Client: My target is a DUF4864 domain-containing protein from Rhodobacterales: MRFLKILAIVAVMNPLVAQAQVGDQARAYGALERTVLGQMEAFRDGDLTAAFEFASDDIQRYFGSPEVFGMMVARGFSMVVDPEDVTFLDNRPEGRSVWQKVLVKSKSGESFVLDYELVPDSEGWKINAVLPVPASGLSA

My starting nanobody, numbered sequentially along the chain, is: QVQLQESGGGLVQPGGSLRLSCAASGDISRILFVGWYRQSPGKQRELVATISNLGATFHVYSVKGRFTISRENAKNAWYLQMNSLKPEDTGVYYCHALLRGRGGSWGQGTQVTVSS

The two are predicted to dock like this:
């Protein structure tokens, strides 16, 4: 008598299944990245009202209008207005904020690493700060 | 927590000058921007000038060339030099700090009156 033994396949649940809801945009940008890109696209389109809406309530109260905000961005952070290329690097939590590093290549070919502070609110993520990251530690 | 205290307001004749000061205490490292705002009688508070923690400045068109925002890091202080003052510059001037991690701080304001 031959006994056919059926192999029981134990499905090992990946401990990262609980994180799948956070990472369900495997080929698409996540919420943080979409917020950054959405503001950049609004700047590229010249839609200062839309760009302003991506800023936190604190930023909106600080500058008071899309026009003042847009002029400050154009003078201090022109690389985010019409970048040639955008690459998302590491991020880190800090309290309720997430700081997202972003590599930006300008149309002139110059590269910048920017550190975006994203803060949560009732409508999702908002941009509360953009700081340049020094080039230190980029040596060979 | 960041606390701000303005000083330097007063009564001045048209064409005169004043220098406003804003001293900060508390968690200074959280400050991203400092701005001077004014509230004219019957109007909403409006930004006049701002300076970033990296030193970039912006002045609204109505004061450009007459007002200069600056900072003195050693004293945790910011200044608004106001030259060629006009009656329309009359109002309460406020210092405001925008903070990392959300939030902001306001001073109590200082009165500037430009009158003959």
């Amino acid at each position: 008598m031959r006994f056919l033994k059926i192999l029981a396949i134990v499905a090992v649940m990946n401990p990262l299944v609980a994180q799948a809801q956070v990472g369900d945009q495997a080929r698409a940008y996540g919420a943080l990245e979409r917020t950054v890109l959405g503001q950049m696209e609004a700047f590229r389109d010249g839609d200062l009202t839309a760009a302003f809406e991506f800023a936190s309530d604190d930023i909106q109260r600080y500058f008071g209008s899309p026009e003042v905000f847009g002029m400050m961005v154009a003078r201090g952070f022109s690389m985010v207005v019409d970048p040639e290329d955008v690459t998302f690097l590491d991020n880190r939590p800090e309290g309720r904020s997430v700081w997202q590093k972003v590599l930006v290549k300008s149309k002139s070919g110059e590269s910048f690493v920017l550190d975006y502070e994203l803060v949560p609110d009732s409508e999702g993520w908002k941009i509360n700060a953009v700081l340049p990251v020094p080039a230190s530690g980029l040596s060979a | 927590q960041v606390q701000l205290q303005e000083s330097g307001g007063g009564l001045v004749q048209p064409g005169g000058s004043l220098r406003l000061s804003c001293a900060a205490s508390g968690d200074i490292s959280r400050i991203l921007f400092v701005g001077w705002y004014r509230q004219s009688p019957g109007k909403q508070r409006e930004l006049v000038a701002t300076i970033s923690n990296l030193g970039a400045t912006f002045h609204v068109y109505s004061v450009k060339g007459r007002f200069t925002i600056s900072r003195e890091n050693a004293k945790n202080a910011w200044y608004l030099q106001m030259n060629s003052l006009k009656p329309e510059d009359t109002g309460v001037y406020y210092c405001h700090a925008l903070l990392r991690g959300r939030g902001g701080s306001w001073g109590q304001g200082t009165q500037v009156t430009v009158s003959s």

Consultant: Every structure and effect I describe is computed, with none measured by experiment.

Client: True or false: T50V+T57R strengthens binding to the target.

Consultant: False; predicted binding gets much weaker. The binder's Thr50, in CDR2, hydrogen-bonds to and packs against the target's Tyr62, while Thr57 only grazes the target's Arg75. The variant has no reliable pose. Valine lacks the hydroxyl, and arginine could repel Arg75, so either may be responsible.

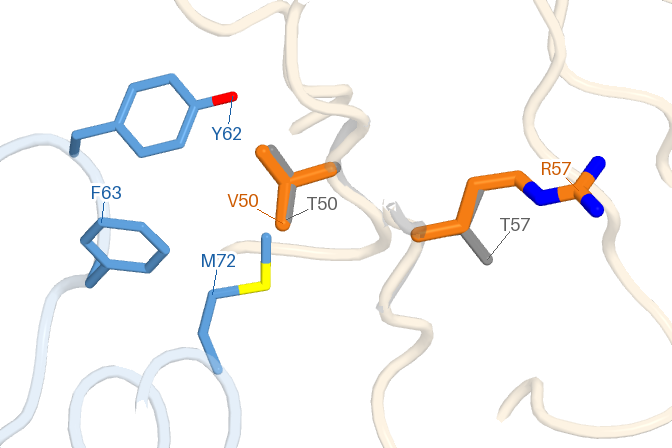
T50V+T57R laid onto the earlier pose near target Tyr62, Phe63 and Met72, with old side chains gray, new ones orange and target residues blue. Here and below, any dashes link polar atoms that lie close in one sampled model; the discussion ignores those that don't recur across predictions.

Client: Does L54R+L99M enhance binding?

Consultant: No, it is predicted to reduce binding sharply. The binder's Leu54, in CDR2, rests on the target's Pro132, and Leu99, in CDR3, just brushes the target's Asn128. The variant cannot be placed with confidence. A charge may suit proline's nonpolar ring poorly, though the mutations are not separated.

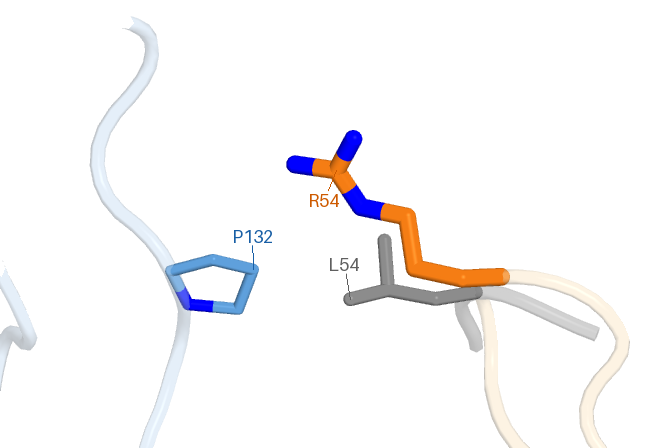
L54R overlaid on the earlier pose, beside target Pro132.

Client: I need a binder at least as good as the best design so far. Does L54N+G103R clear that bar?

Consultant: No, it is predicted to fall far short, with no dependable pose. Asparagine replaces the hydrophobic contact on the target's Pro132 with a polar group. The binder's Gly103, in CDR3, makes a backbone hydrogen bond to the target's Asp58, and arginine might crowd that close approach.

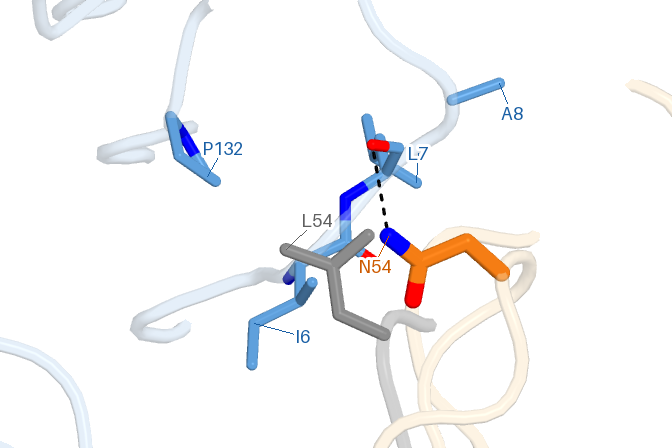
L54N with target Ile6, Leu7, Ala8 and Pro132.

Client: Would the binder bind better or worse after F58Y+R100K?

Consultant: Neither, it should be similar. In CDR2, Tyr58 covers the target's helical Val68, Met71 and Met72, as Phe58 does. In CDR3, Lys100 keeps Arg100's packing on the target's Trp99 but loses both the salt bridge to Glu94 and the like-charge encounter with Arg92, which may offset each other. The binder's Thr57 gains a backbone hydrogen bond to the target's Arg75, while its Leu47 leaves the target's Phe63. The starting design stays.

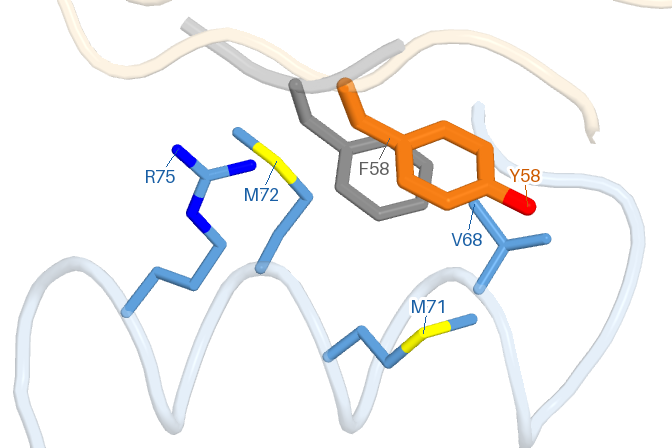
F58Y with target Val68, Met71, Met72 and Arg75.

Client: True or false: T50P strengthens binding.

Consultant: False; computed binding gets weaker, and the pose is uncertain. Proline cannot make threonine's side-chain hydrogen bond to the target's Tyr62, and it may also distort the binder's backbone.

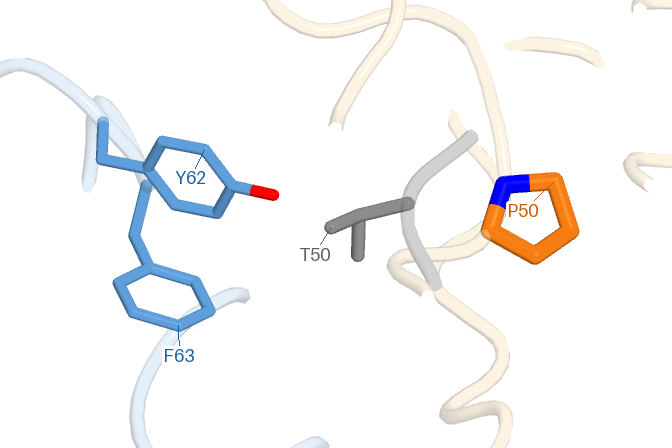
T50P beside target Tyr62 and Phe63.

Client: Does the F33M variant enhance binding?

Consultant: Yes, it is predicted to, and it becomes the best design so far. The binder's Phe33, in CDR1, packs against the target's Tyr62, Phe63 and Met72. Methionine keeps the aromatic partners and gives up Met72, while the binder's Leu32 gains contact with the target's Leu131. A flexible hydrophobic side chain may let the loop settle differently.

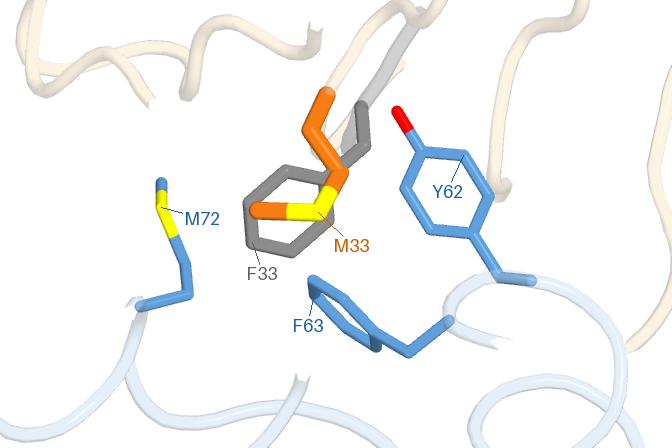
F33M with target Tyr62, Phe63 and Met72.

Client: Does S52T+A56H at least match that design?

Consultant: No, its predicted binding falls well short. In the binder's CDR2, Ser52 lightly touches the target's Met72, and Ala56 skims Met72 and Gly76. Thr52 holds no steady contact, and His56 only skims Gly76. Added bulk may fit badly here, but such faint contacts hardly explain so large a drop.

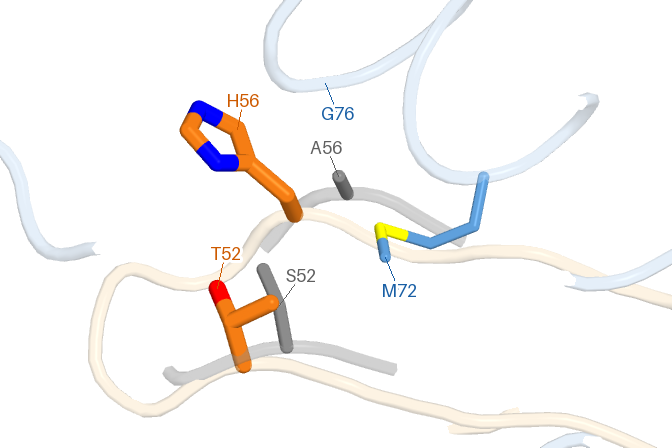
A56H and S52T near target Met72 and Gly76.

Client: Would binding be better or worse after T50W+A56L?

Consultant: Much worse, the prediction says, and no convincing pose emerges. Tryptophan replaces the small hydroxyl-bearing partner of the target's Tyr62 with a large ring system, and leucine adds bulk near the target's Met72 and Gly76. Crowding at either position is plausible.

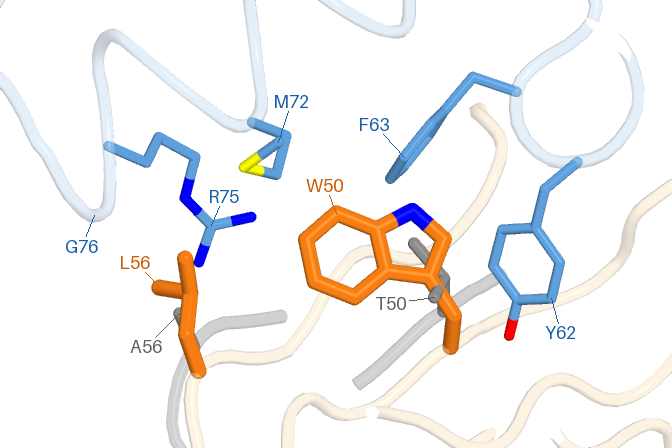
T50W+A56L with target Tyr62, Phe63, Met72, Arg75 and Gly76.

Client: True or false: R100Y strengthens binding.

Consultant: False; on this design, predicted binding gets far weaker. The binder's Arg100 pairs with the target's Glu94 and lies against Trp99. Tyrosine cannot form that salt bridge, but lysine lost it too in a design that held level. With no trustworthy pose, the cause stays unclear.

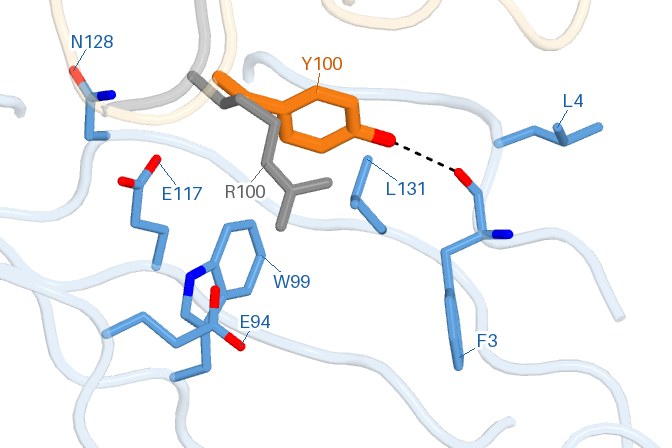
R100Y with target residues including Glu94, Trp99 and Leu131.

Client: Does F58E+R102N enhance binding?

Consultant: No, it is expected to reduce binding greatly, and the pose is unresolved. Glutamate puts a charge where the binder's Phe58 meets the target's nonpolar Val68 and Met71. The binder's Arg102, in CDR3, forms salt bridges with the target's Asp57 and Asp58 and packs on Val119, though it sits near Arg61. Neutral asparagine cannot form those bridges. Either change could hurt.

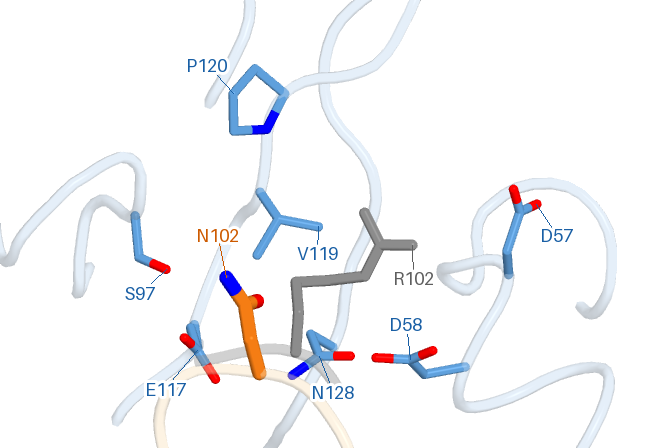
R102N with target residues including Asp57, Asp58 and Val119.

Client: I still need something as good as the best design so far. Does M33F+R100L qualify?

Consultant: No, it falls far short in the prediction. The binder's Phe33 regains the target's Met72, and Leu100 packs on the target's Trp99 and Leu131. However, the salt bridge to Glu94 goes, as do those from the binder's Arg102 to the target's Asp57 and Asp58. The extra hydrophobic contact apparently does not compensate.

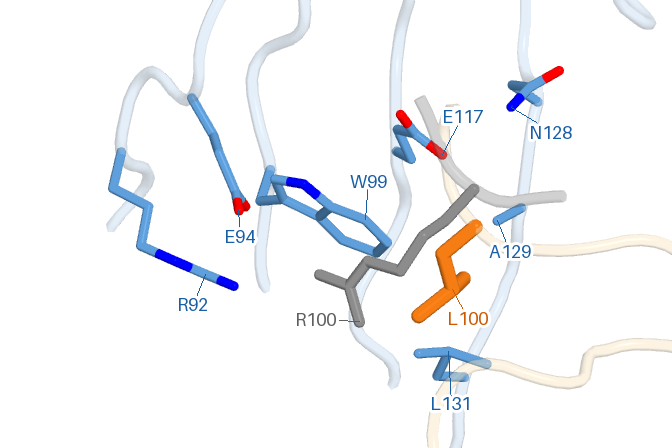
R100L with target residues including Arg92, Glu94, Trp99 and Leu131.

Client: Would the binder bind better or worse after G35Y?

Consultant: Far worse, as modelled, with no credible pose. The binder's Gly35, in CDR1, hydrogen-bonds through its backbone to the target's Tyr62. Having no side chain probably leaves room for that ring, room that a second tyrosine would occupy.

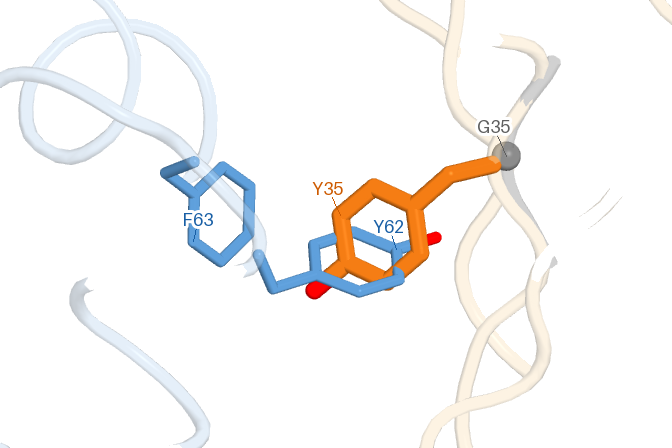
G35Y superimposed on the earlier pose, beside target Tyr62 and Phe63.

Client: True or false: R100N strengthens binding.

Consultant: False; predicted binding gets much weaker, and the binder has no settled placement. Asparagine is short and neutral, so it may offer neither arginine's pairing with the target's Glu94 nor enough surface to cover Trp99.

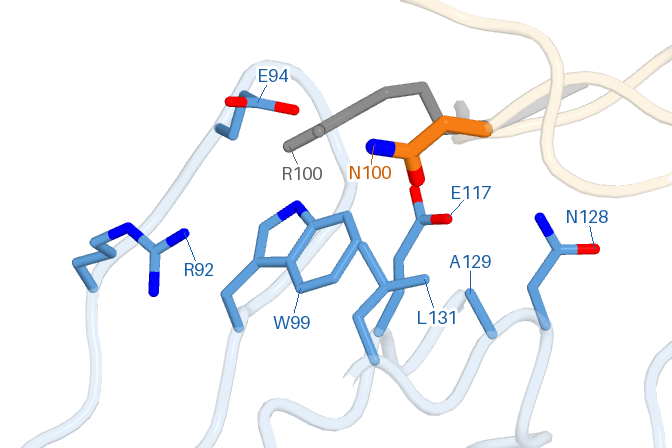
R100N laid onto the earlier pose, with target residues including Glu94 and Trp99.

Client: Does G35V+G103Y enhance binding?

Consultant: No, computed binding drops steeply, and no pose is reliable. Both binder glycines bring their backbones within hydrogen-bonding reach of the target, Gly35 at Tyr62 and Gly103 at Asp58. Side chains could obstruct either approach, consistent with the earlier designs that replaced them.

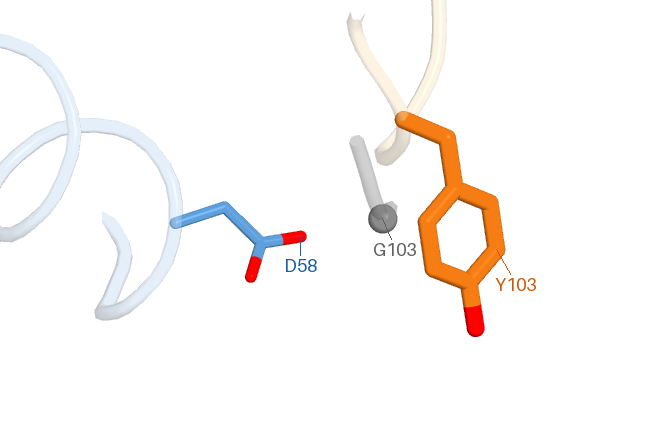
G103Y beside target Asp58.

Client: Does F58A+R100Y clear the bar set by the best design so far?

Consultant: Yes, it is predicted to surpass it, and it takes over. The binder's Ala58 touches the target's Met71 and Met72, where Phe58 touched Val68 and Met71. Tyr100 packs on the target's Leu131, leaving Glu94, Trp99 and the like-charged Arg92. The binder's Ser52 and Ala56 now rest on the target's Met72 and Arg75, respectively. Meanwhile, its Leu98 and Arg102 stop packing on the target's Asp58, and Arg102 loses its bridge to Asp57.

R100Y alone did badly, so its effect depends on position 58. Perhaps alanine lets CDR2 sit closer to the target, in a fit that accommodates tyrosine. F58A is not tested alone.

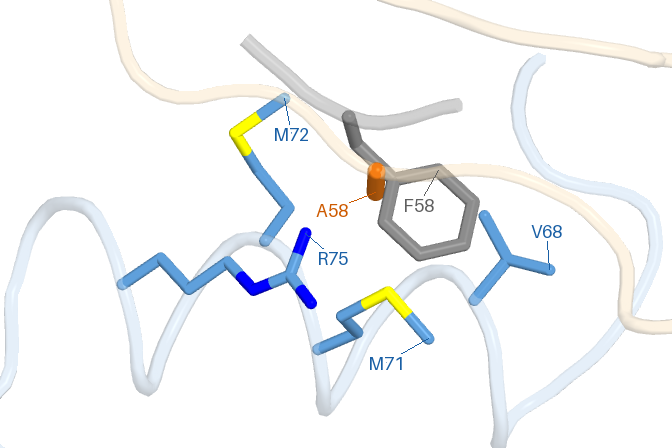
F58A with target Val68, Met71, Met72 and Arg75.

Client: Would binding be better or worse after M33F+T57E on top of that?

Consultant: Much better, by prediction, making this the best design so far. The binder's Phe33 adds the target's Met72 to its contacts with Tyr62 and Phe63. Glu57 keeps Thr57's backbone hydrogen bond to the target's Arg75. Its negative charge may complement that arginine, though no salt bridge appears. Neither mutation can take sole credit, and methionine was preferred at 33 earlier, so the surrounding residues may matter.

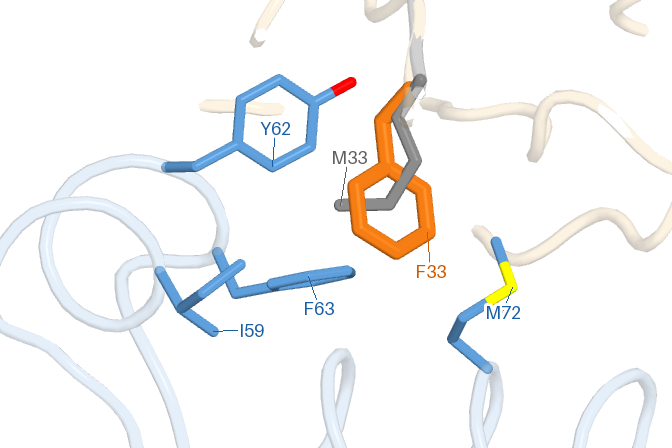
M33F with target Ile59, Tyr62, Phe63 and Met72.

Client: True or false: F33I+A56F strengthens binding.

Consultant: False; predicted binding gets far weaker, with no clear pose. Branched isoleucine may fit the target's Tyr62, Phe63 and Met72 less well than a flat ring. Phenylalanine may also be too large where the binder's Ala56 lies against the target's Arg75.

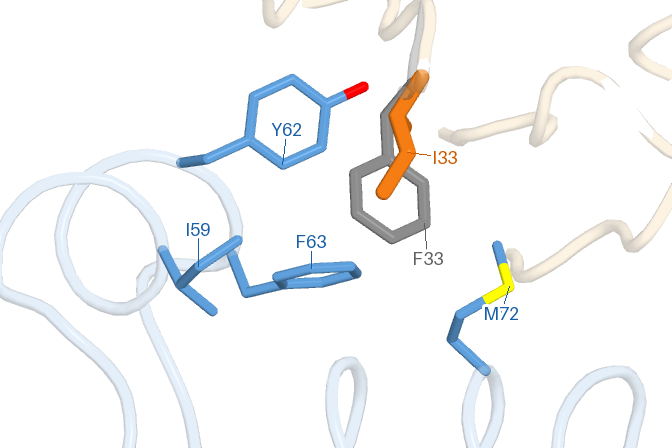
F33I overlaid on the earlier pose, with target Ile59, Tyr62, Phe63 and Met72.

Client: Which design is best overall?

Consultant: The one carrying T57E+F58A+R100Y, with position 33 back to phenylalanine. It has a confidently modelled interface and is predicted to bind far better than the start.

Its sequence is: QVQLQESGGGLVQPGGSLRLSCAASGDISRILFVGWYRQSPGKQRELVATISNLGAEAHVYSVKGRFTISRENAKNAWYLQMNSLKPEDTGVYYCHALLYGRGGSWGQGTQVTVSS

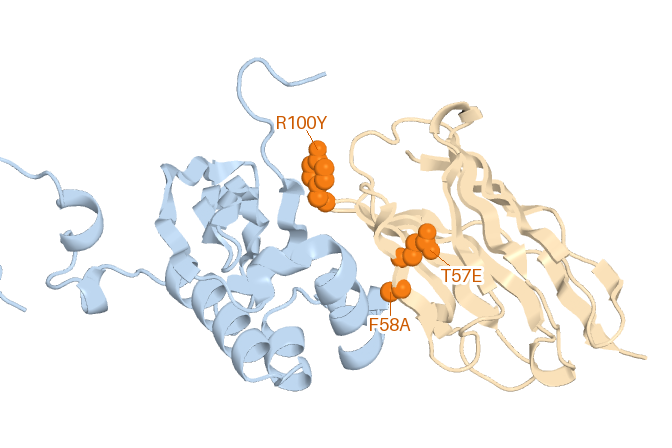
The final complex, with the target pale blue, the binder pale orange and side chains that differ from the start as orange spheres.

Client: So what does this target want from a binder?

Consultant: The predictions favor a close fit around the target's Tyr62. The binder hydrogen-bonds to it through the backbones of Val34 and Gly35 and through Tyr37 and Thr50, while Phe33, His96 and Leu98 pack against it. Keep glycine at 35, threonine at 50, and phenylalanine or methionine at 33, which also covers the target's Phe63.

Along the target's Met71, Met72 and Arg75, they favor small binder residues at 52 and 56, with alanine at 58 accompanied by Tyr100, and glutamate at 57 accompanied by Phe33. On the target's strands, the binder's Leu32, Leu54 and Tyr100 supply hydrophobic surface for Trp99, Ala129, Leu131 and Pro132, while its Gly101 backbone bonds to Arg96, Glu117 and Asn128.

They argue against bulk at binder position 35, proline at 50 and asparagine at 100. From paired mutations only, they also discourage bulk at 50, 52, 56 and 103, polar residues at 54, and glutamate at 58 with asparagine at 102. Judge positions 58 and 100 together, since Tyr100 is favored only alongside Ala58.